# Substitutions in a minibinder designed against 4-oxalocrotonate tautomerase

The target is 4-oxalocrotonate tautomerase from an unclassified Mesorhizobium: MAFLRLPAAPVALRPPEPPPSGSPERISEPRRGGIRHNSREDIMPFVNIRIVKEVIAADPAGKKADIAKKVTAAIMDATGLSNDDVWVVFEEVNARDWYVGVTDVETLRKG

The starting design is a 73-residue minibinder: SVLLVMDVYIPKWPEAMTRRLISNKKKQLRKIALESSGDPNARVTVEVEVEEDEAQLSIRFVVTATVPEEEEQ

Structure prediction before any mutation:
């Protein structure tokens, strides 16, 4: 039972191949049909962050920059990958556009 | 109420490194939620789910914060 099964997420949940439209980046596998193991991972780390816009309203750019820096650092520390191998994408969502069941987050935050 | 959802997709690596990543991110997200609420009494929960397939790990952090109904005390 994995959270990944929640919304049969659109393509975005499976990160699009880094620029599939004309990207030459190693999408090419070392032919390993069943397994990729080789020197580097065939999969680049991808982080998608959906955040309620009001949560970072005081300093959206600064908060996002700080989060991206820390997330990237944690992944680099764990994997040995370089800074440029990590993608971090933010999606700000207005609280009134985010629902928990039948109640939107704007209402939930106000009480 | 939900504040953010963070999905991390990474290659498989040793479990100890995964736990370390999760621990560090929970702390960071908790701090962000507390600062954003403006209330040191806000109750913050970070739920973590991990899914693994043959190629990668998918980690979802769901951060929720609630502020007590009475004012800040």
């Amino acid at each position: 039972m994995a959270f990944l099964r929640l919304p049969a997420a659109p393509v975005a949940l499976r990160p699009p191949e880094p620029p599939p439209s004309g990207s030459p980046e190693r999408i090419s596998e070392p032919r390993r049909g069943g397994i990729r193991h080789n020197s580097r991972e065939d999969i680049m780390p991808f982080v998608n962050i959906r955040i309620v816009k009001e949560v970072i309203a005081a300093d959206p750019a600064g908060k996002k920059a700080d989060i991206a820096k820390k997330v990237t650092a944690a992944i680099m520390d764990a994997t040995g990958l370089s800074n440029d191998d990590v993608w971090v994408v933010f999606e700000e969502v207005n609280a009134r556009d985010w629902y928990v069941g039948v109640t939107d987050v704007e209402t939930l935050r106000k009480g | 109420s939900v504040l953010l959802v963070m999905d991390v997709y990474i290659p498989k690596w040793p479990e100890a490194m995964t736990r370390r990543l999760i621990s560090n991110k929970k702390k960071q997200l908790r701090k962000i939620a507390l600062e954003s609420s403006g209330d040191p009494n806000a109750r913050v929960t970070v739920e973590v789910e991990v899914e693994e397939d043959e190629a990668q790990l998918s980690i979802r952090f769901v951060v929720t914060a609630t502020v007590p109904e009475e004012e800040e005390q």

The site combines a target β-strand, running from Phe46 to Val52, with a neighbouring helical face that includes Ile67, Val71, Ala74 and Ala78. The binder's first strand pairs with the target strand through backbone hydrogen bonds. Its first helix lies against the helical face, where it also meets the charged target residues Lys63, Lys70 and Asp77.

All structures and binding effects described here are computed, not measured. Each mutant is made from, and compared with, the best design so far, called the reference. Substitutions are always in the binder.

## 1. Arg20Ser and Ser36Val

In the binder's first helix, Arg20 forms a salt bridge with target Asp77, while Ser36 rests on target Val55 and hydrogen-bonds to its backbone. When Arg20Ser and Ser36Val are modelled together, the stability of the complex is essentially unaffected, and the starting design remains the reference.

Ser20 has no persistent partner, and Val36 keeps the packing without the hydrogen bond. Either these polar interactions contribute little or the two substitutions offset each other.

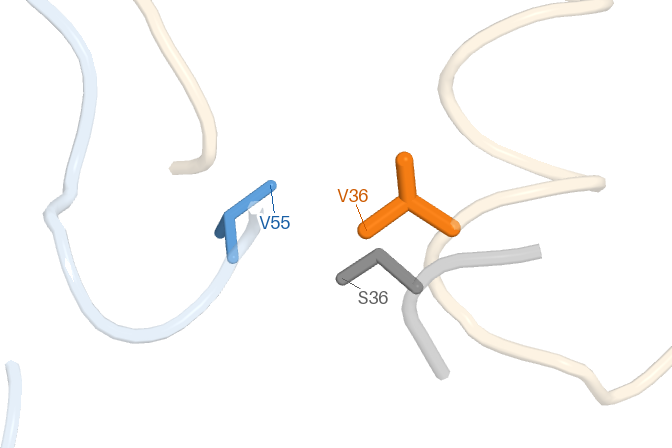
Ser36Val beside target Val55, with the old side chain in gray, the new one in orange and the target in blue. In every panel, a dashed line is a polar contact in that particular model; the description keeps to bonds found in a majority of the models.

## 2. Gln56Gly

Gln56, in the binder's third strand, grazes target Ile43. After Gln56Gly, the binder is predicted to bind more loosely.

The mutant cannot be placed reliably on the target. Glycine removes the side chain and favors strands poorly, so the cost may lie in contact, in folding or in both.

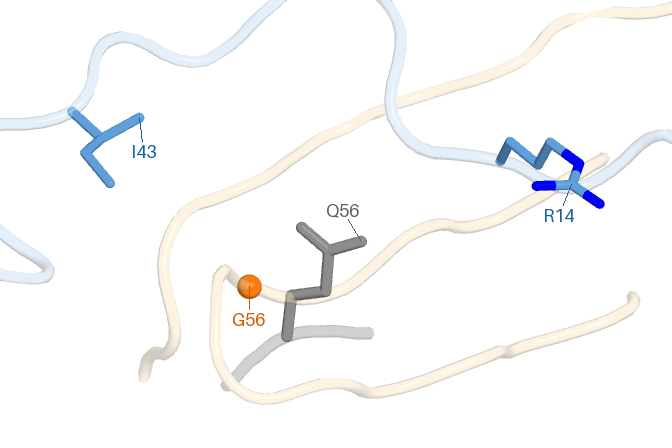
Gln56Gly with target Arg14 and Ile43.

## 3. Arg60Gln

Arg60, also in the binder's third strand, holds its positive charge near that of target Arg50. After Arg60Gln, the binder is expected to show approximate parity in affinity with the reference, which is retained.

Gln60 makes only glancing contact with target Arg50. Removing the like charge brings no evident benefit, which suggests that the repulsion is mild.

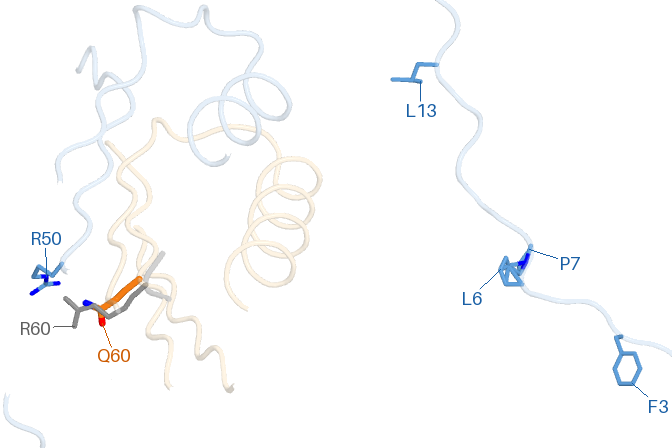
Arg60Gln with target Arg50 and nearby Phe3, Leu6, Pro7 and Leu13.

## 4. Gln56Ile

This mutant returns to binder Gln56 and its marginal contact with target Ile43. It would seem that Gln56Ile leaves predicted affinity for the target higher, and the mutant becomes the reference.

Ile56 packs against target Ile43, and binder Met6 gains contact with target Val71. Isoleucine is hydrophobic and, being β-branched, well suited to strands. Either property could explain why it helps where glycine hurts.

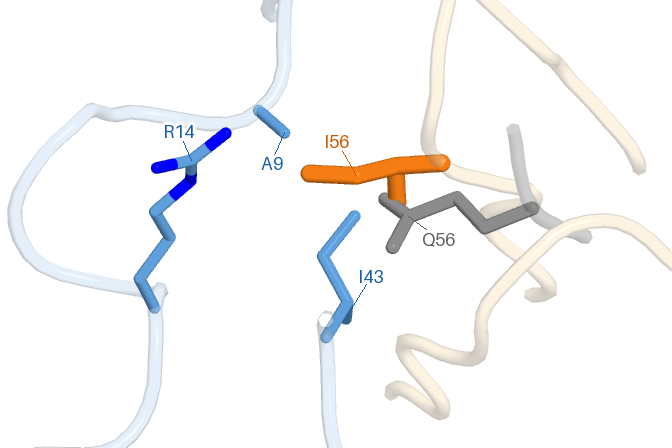
Gln56Ile with target Ala9, Arg14 and Ile43.

## 5. Asp7Glu

Asp7, in the binder's first strand, pairs with the backbone of target Asn48 and forms a salt bridge with target Arg50. If Asp7Glu is made, the binder is predicted to bind the target worse.

Glu7 keeps the backbone hydrogen bond but loses the salt bridge. Among other changes, binder Lys25 leaves target Ala74 and binder Ser1 settles against target Leu108. Since the charge is conserved, the extra methylene probably misplaces the carboxylate.

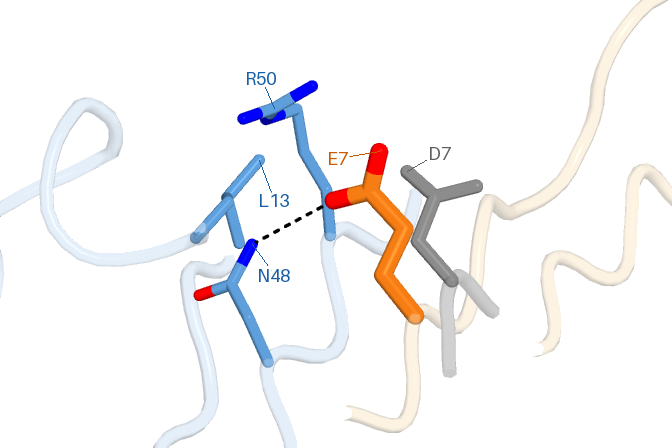
Asp7Glu with target Leu13, Asn48 and Arg50.

## 6. Gln28Lys

Gln28, in the binder's first helix, lightly contacts target Lys70. Against the reference, computed binding of Gln28Lys is much weaker.

No dependable model of the complex emerges. A plausible cause is repulsion between the new lysine and target Lys70.

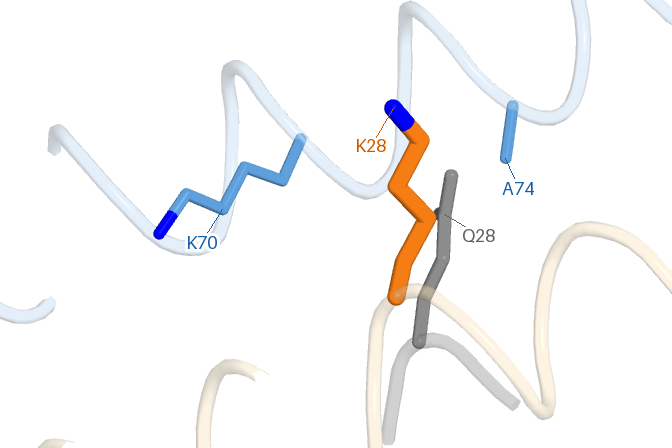
Gln28Lys with target Lys70 and Ala74.

## 7. Leu3Met and Met6Tyr

In the binder's first strand, Leu3 pairs with the backbone of target Val52 and touches target Val55, while Met6 sits among target Val47, Ile49 and Val71. When Leu3Met and Met6Tyr are modelled, the complex is strongly destabilized.

The new contacts are uncertain. A rigid, hydroxyl-bearing ring may fit poorly where flexible methionine lies, although the change at position 3 could also contribute.

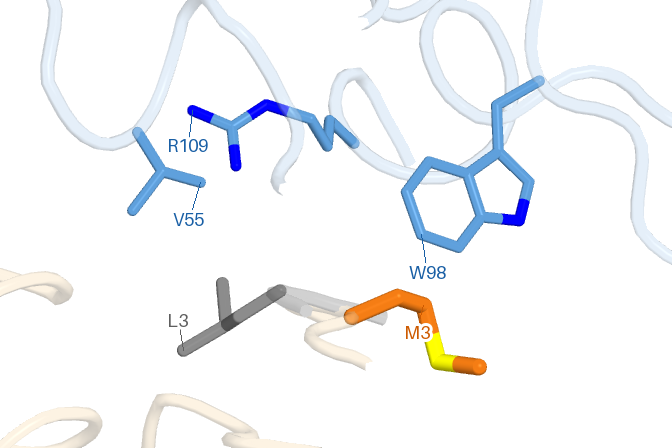
Leu3Met, laid onto the reference pose, with target Val55, Trp98 and Arg109.

## 8. Val8Glu and Tyr9Phe

Further along that strand, binder Val8 contacts target Val47, and binder Tyr9 meets target Phe46 through both packing and backbone pairing. After Val8Glu and Tyr9Phe, the binder is expected to bind far more loosely.

Its position on the target is unresolved. Placing a carboxylate against a hydrophobic surface seems costlier than removing a hydroxyl, but neither substitution is tested alone.

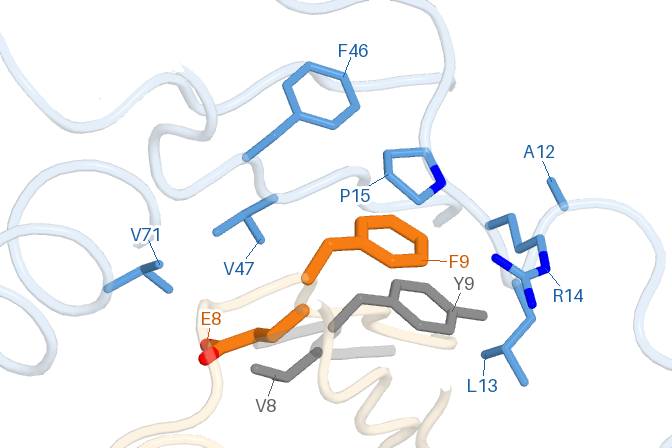
Val8Glu and Tyr9Phe with target residues including Leu13, Pro15, Phe46, Val47 and Val71.

## 9. Ser1Asp and Ala55Asp

Ser1, at the start of the binder's first strand, brushes target Leu108 and Arg109, and Ala55, in a binder loop, just reaches target Ile43. After Ser1Asp and Ala55Asp, the binder shows a large predicted loss in affinity relative to the reference.

There is no trustworthy structure to interpret. Both aspartates would lie near hydrophobic side chains, which may be unfavorable, but such light original contacts do not explain the size of the loss.

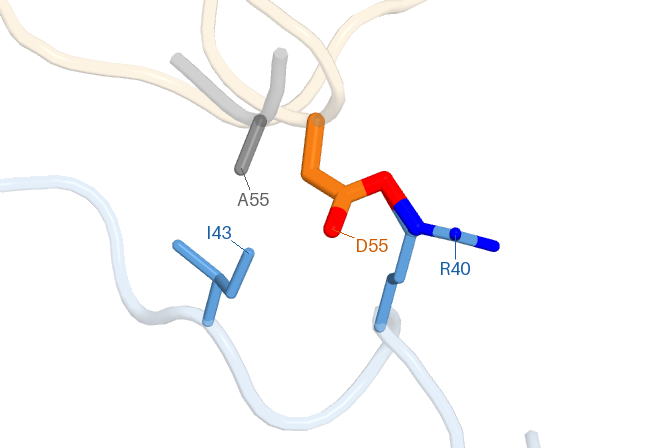
Ala55Asp with target Arg40 and Ile43.

## 10. Val8Asn and Leu21Val

Binder Val8 lies against target Val47, and Leu21, in the binder's first helix, skims target Ala74 and Ile75. Val8Asn and Leu21Val together appear to leave computed affinity lower.

The binding mode is uncertain. Asparagine, like glutamate before it, brings a polar group to a nonpolar contact, while valine shortens the side chain at position 21 and is less suited to a helix. Either could be responsible.

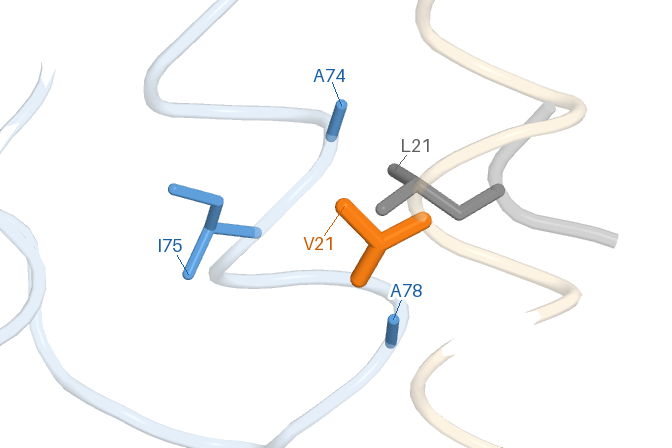
Leu21Val with target Ala74, Ile75 and Ala78.

## 11. Val5Trp and Glu51Phe

Val5, in the binder's first strand, pairs with the backbone of target Arg50 and rests against target Trp98. Glu51, in its second strand, grazes target Arg5 and Leu6. If Val5Trp and Glu51Phe are made, the binder is expected to bind much worse.

The complex is not modelled with confidence. Tryptophan may crowd the paired strands, though an effect of the phenylalanine cannot be excluded.

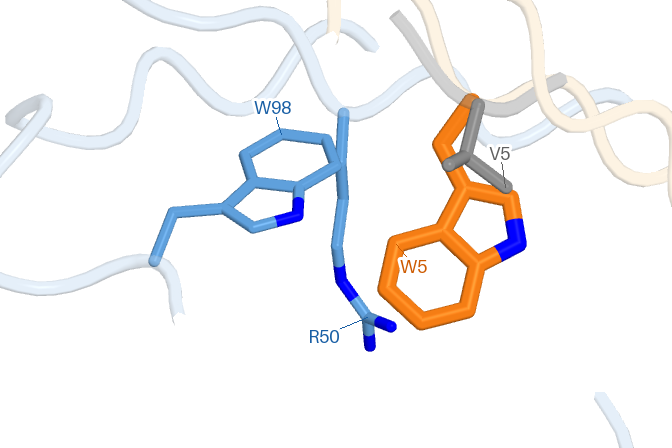
Val5Trp with target Arg50 and Trp98.

## 12. Met6Gln

Binder Met6 reaches both the target strand, at Val47 and Ile49, and the target helix, at Val71. Compared with the reference, Met6Gln gives far weaker predicted binding.

No reliable pose is obtained. Glutamine resembles methionine in length but ends in a polar amide, so this single substitution suggests that the position needs a hydrophobic side chain. The earlier tyrosine mutant is compatible with a further limit on shape.

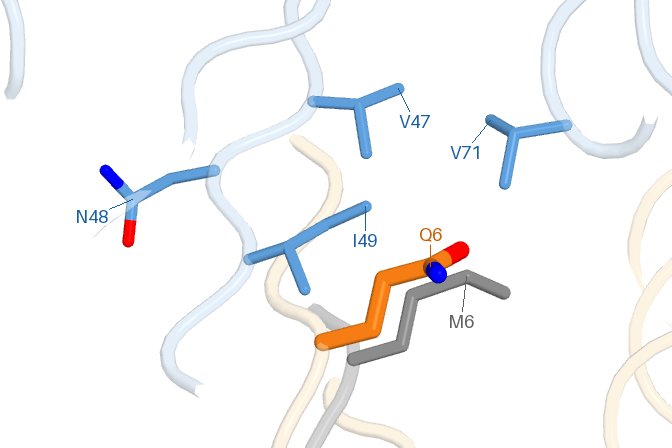
Met6Gln with target Val47, Asn48, Ile49 and Val71.

## 13. Glu49Val

Glu49, in the binder's second strand, lies against Leu4 of the target. When Glu49Val is modelled, the complex is about as stable as before, and the reference stands.

Val49 makes no lasting contact with the target, so the original interaction seems dispensable.

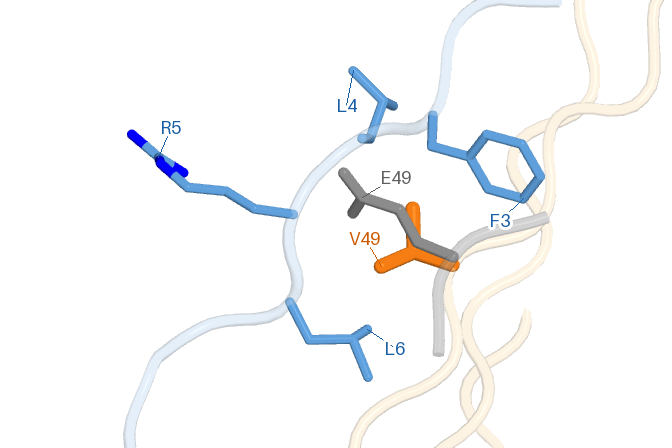
Glu49Val with target Phe3, Leu4, Arg5 and Leu6.

## 14. Ser1Lys

Binder Ser1 has only faint contact with target Leu108 and Arg109. After Ser1Lys, the binder is predicted to bind much more loosely.

Its placement is ambiguous. Lysine could be repelled by target Arg109, but the double mutant with aspartate here also fares badly. A preference for a small, neutral residue would fit both results.

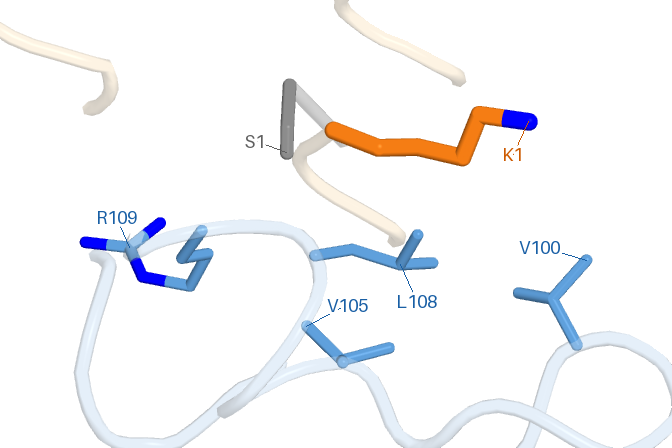
Ser1Lys with target Val100, Val105, Leu108 and Arg109.

## 15. Gln28Tyr and Glu51Ile

Binder Gln28 just reaches target Lys70, and binder Glu51 lies at the fringe of target Arg5 and Leu6. After Gln28Tyr and Glu51Ile, the binder is expected to lose affinity relative to the reference.

The geometry is too uncertain to supply a reason. Both replacements of Gln28 accompany losses, as do both of Glu51, but only Gln28Lys is examined alone.

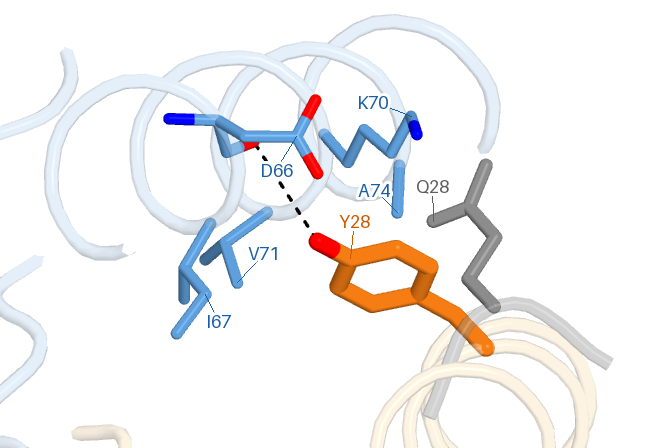
Gln28Tyr with target Asp66, Ile67, Lys70, Val71 and Ala74.

## 16. Val5Leu and Ile10Met

In the binder's first strand, Val5 pairs with target Arg50 and touches target Trp98, while Ile10 rests on target Pro45. It would seem that Val5Leu and Ile10Met leave predicted affinity lower.

These contacts persist, and Leu5 adds packing against target Arg50, as does binder Pro11 against target Pro45. However, binder Met6 loses target Val71 and binder Lys25 loses target Ala74. The cost may come from looser contact with the target helix, or from replacing strand-favoring β-branched residues.

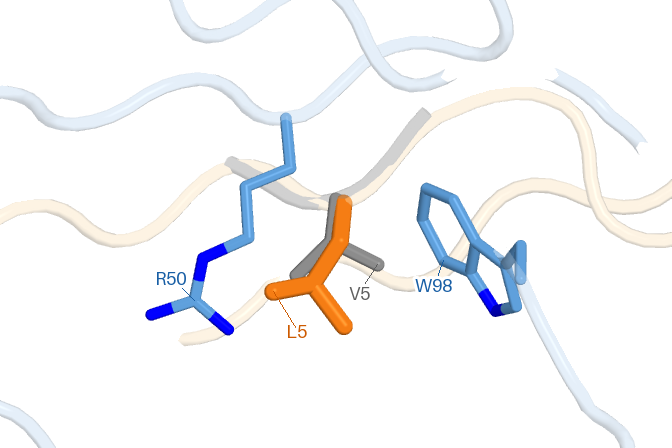
Val5Leu with target Arg50 and Trp98.

## 17. Ser36Leu and Pro68Glu

Ser36, in the binder's first helix, touches target Val55, whereas Pro68, in a binder loop, has no stable target partner. If Ser36Leu and Pro68Glu are made, the binder is predicted to bind far better, and both are carried into the new reference.

The pose shifts, and Leu36 nestles among target Ile49, Ile51, Lys63 and Ile67, while Glu68 stays without a steady contact. Among other changes, binder Lys25 trades target Val71 for a salt bridge with target Asp77, and binder Met6 also leaves target Val71. Leucine plausibly reaches a largely hydrophobic patch that serine and valine cannot, although its effect is not separated from that of Pro68Glu.

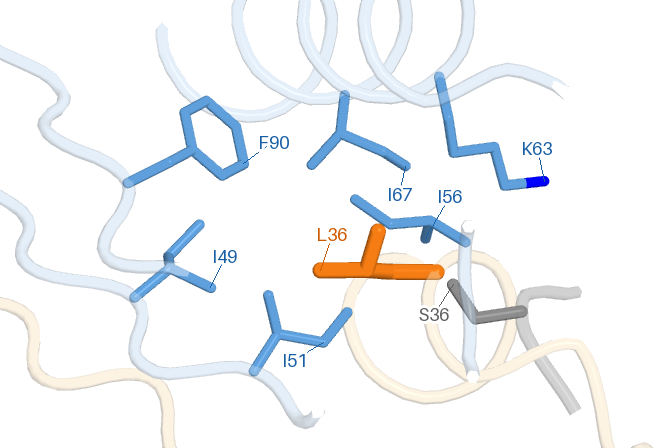
Ser36Leu, with the old binder laid onto the new pose, among target Ile49, Ile51, Ile56, Lys63, Ile67 and Phe90.

## 18. Leu21Ser

In the current reference, binder Leu21 only brushes target Ala78. Relative to that design, computed binding of Leu21Ser is weaker.

Ser21 has no sustained contact, and the binder moves. It gains packing around target Ile75, Ala78 and Thr79, but binder Met6, Tyr9 and Trp13 lose their packing against target Val47, Phe46 and Thr79, respectively. Leucine may therefore help to seat the binder despite its light direct contact.

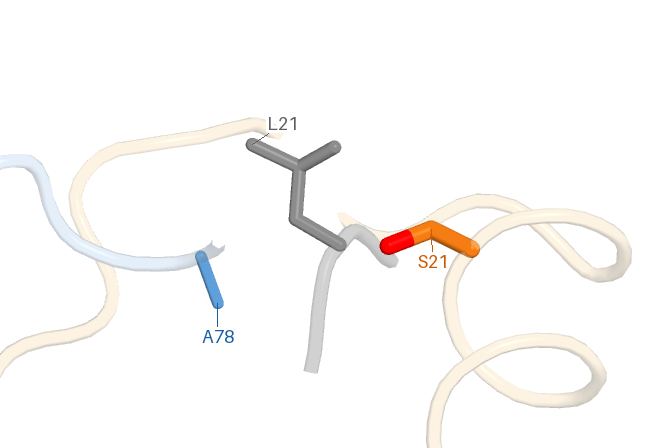
Leu21Ser with target Ala78.

## 19. Lys25Leu

Lys25, in the binder's first helix, lies against target Asp77 and Ala78 and forms a salt bridge with the aspartate. When Lys25Leu is modelled, the complex is strongly stabilized, and the mutant becomes the reference.

The pose shifts, with Leu25 packing against target Val71, Ala74 and Ile75. Binder Met6 regains target Val71, and binder Leu4 and Trp13 add target Ile49 and Pro45, respectively. Some packing is lost, including that of binder Leu36 against target Ile49. Covering the nonpolar face of the target helix appears to be worth more than the salt bridge.

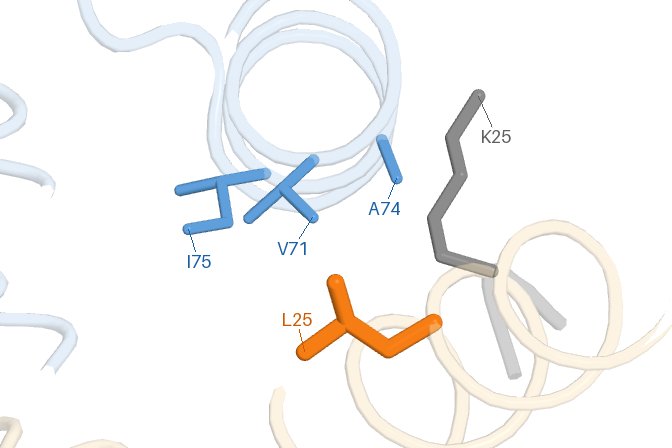
Lys25Leu, with the old binder laid onto the new pose, beside target Val71, Ala74 and Ile75.

## The best design and what the target favors

The best design carries Lys25Leu, Ser36Leu, Gln56Ile and Pro68Glu: SVLLVMDVYIPKWPEAMTRRLISNLKKQLRKIALELSGDPNARVTVEVEVEEDEAILSIRFVVTATVEEEEEQ

It is predicted to bind far better than the starting design, and its interface is modelled with confidence.

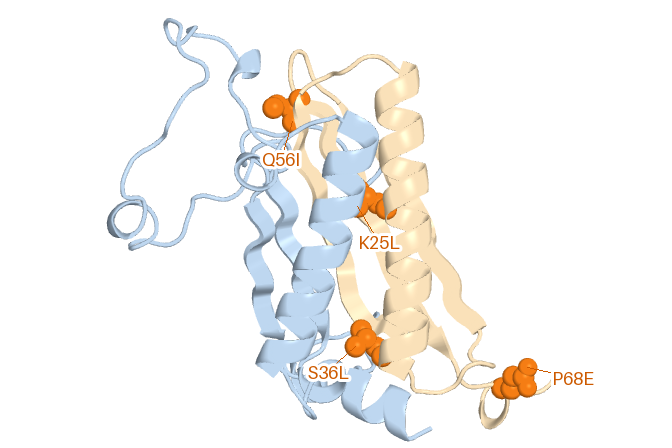
The final complex, with the target in pale blue, the binder in pale orange and the side chains that differ from the start as orange spheres.

The predictions favor a binder that pairs with the target strand and covers the adjacent helix with aliphatic side chains. Binder positions 3, 5, 7 and 9 hydrogen-bond to the backbone of target Val52, Arg50, Asn48 and Phe46. Along this binder strand, single substitutions support hydrophobic methionine at position 6 and aspartate at position 7, which bridges to target Arg50. Double mutants suggest keeping valine at positions 5 and 8.

On the binder helix, the predictions favor leucine at positions 21 and 25, facing the target surface from Val71 to Ala78. Leucine is probably also preferred at position 36, where it finally rests against target Val55, though it is tested only alongside Pro68Glu. On the third strand, isoleucine at position 56 suits target Ile43. The charged side chains at binder positions 49 and 60, and possibly 20, appear to matter little.

The predictions disfavor polar replacements at binder positions 6 and 21, and probably 8, as well as a longer acid at 7, lysine at 1 or 28, and glycine at 56. Large aromatic residues at positions 5 and 6 also look unfavorable, although that evidence comes only from double mutants.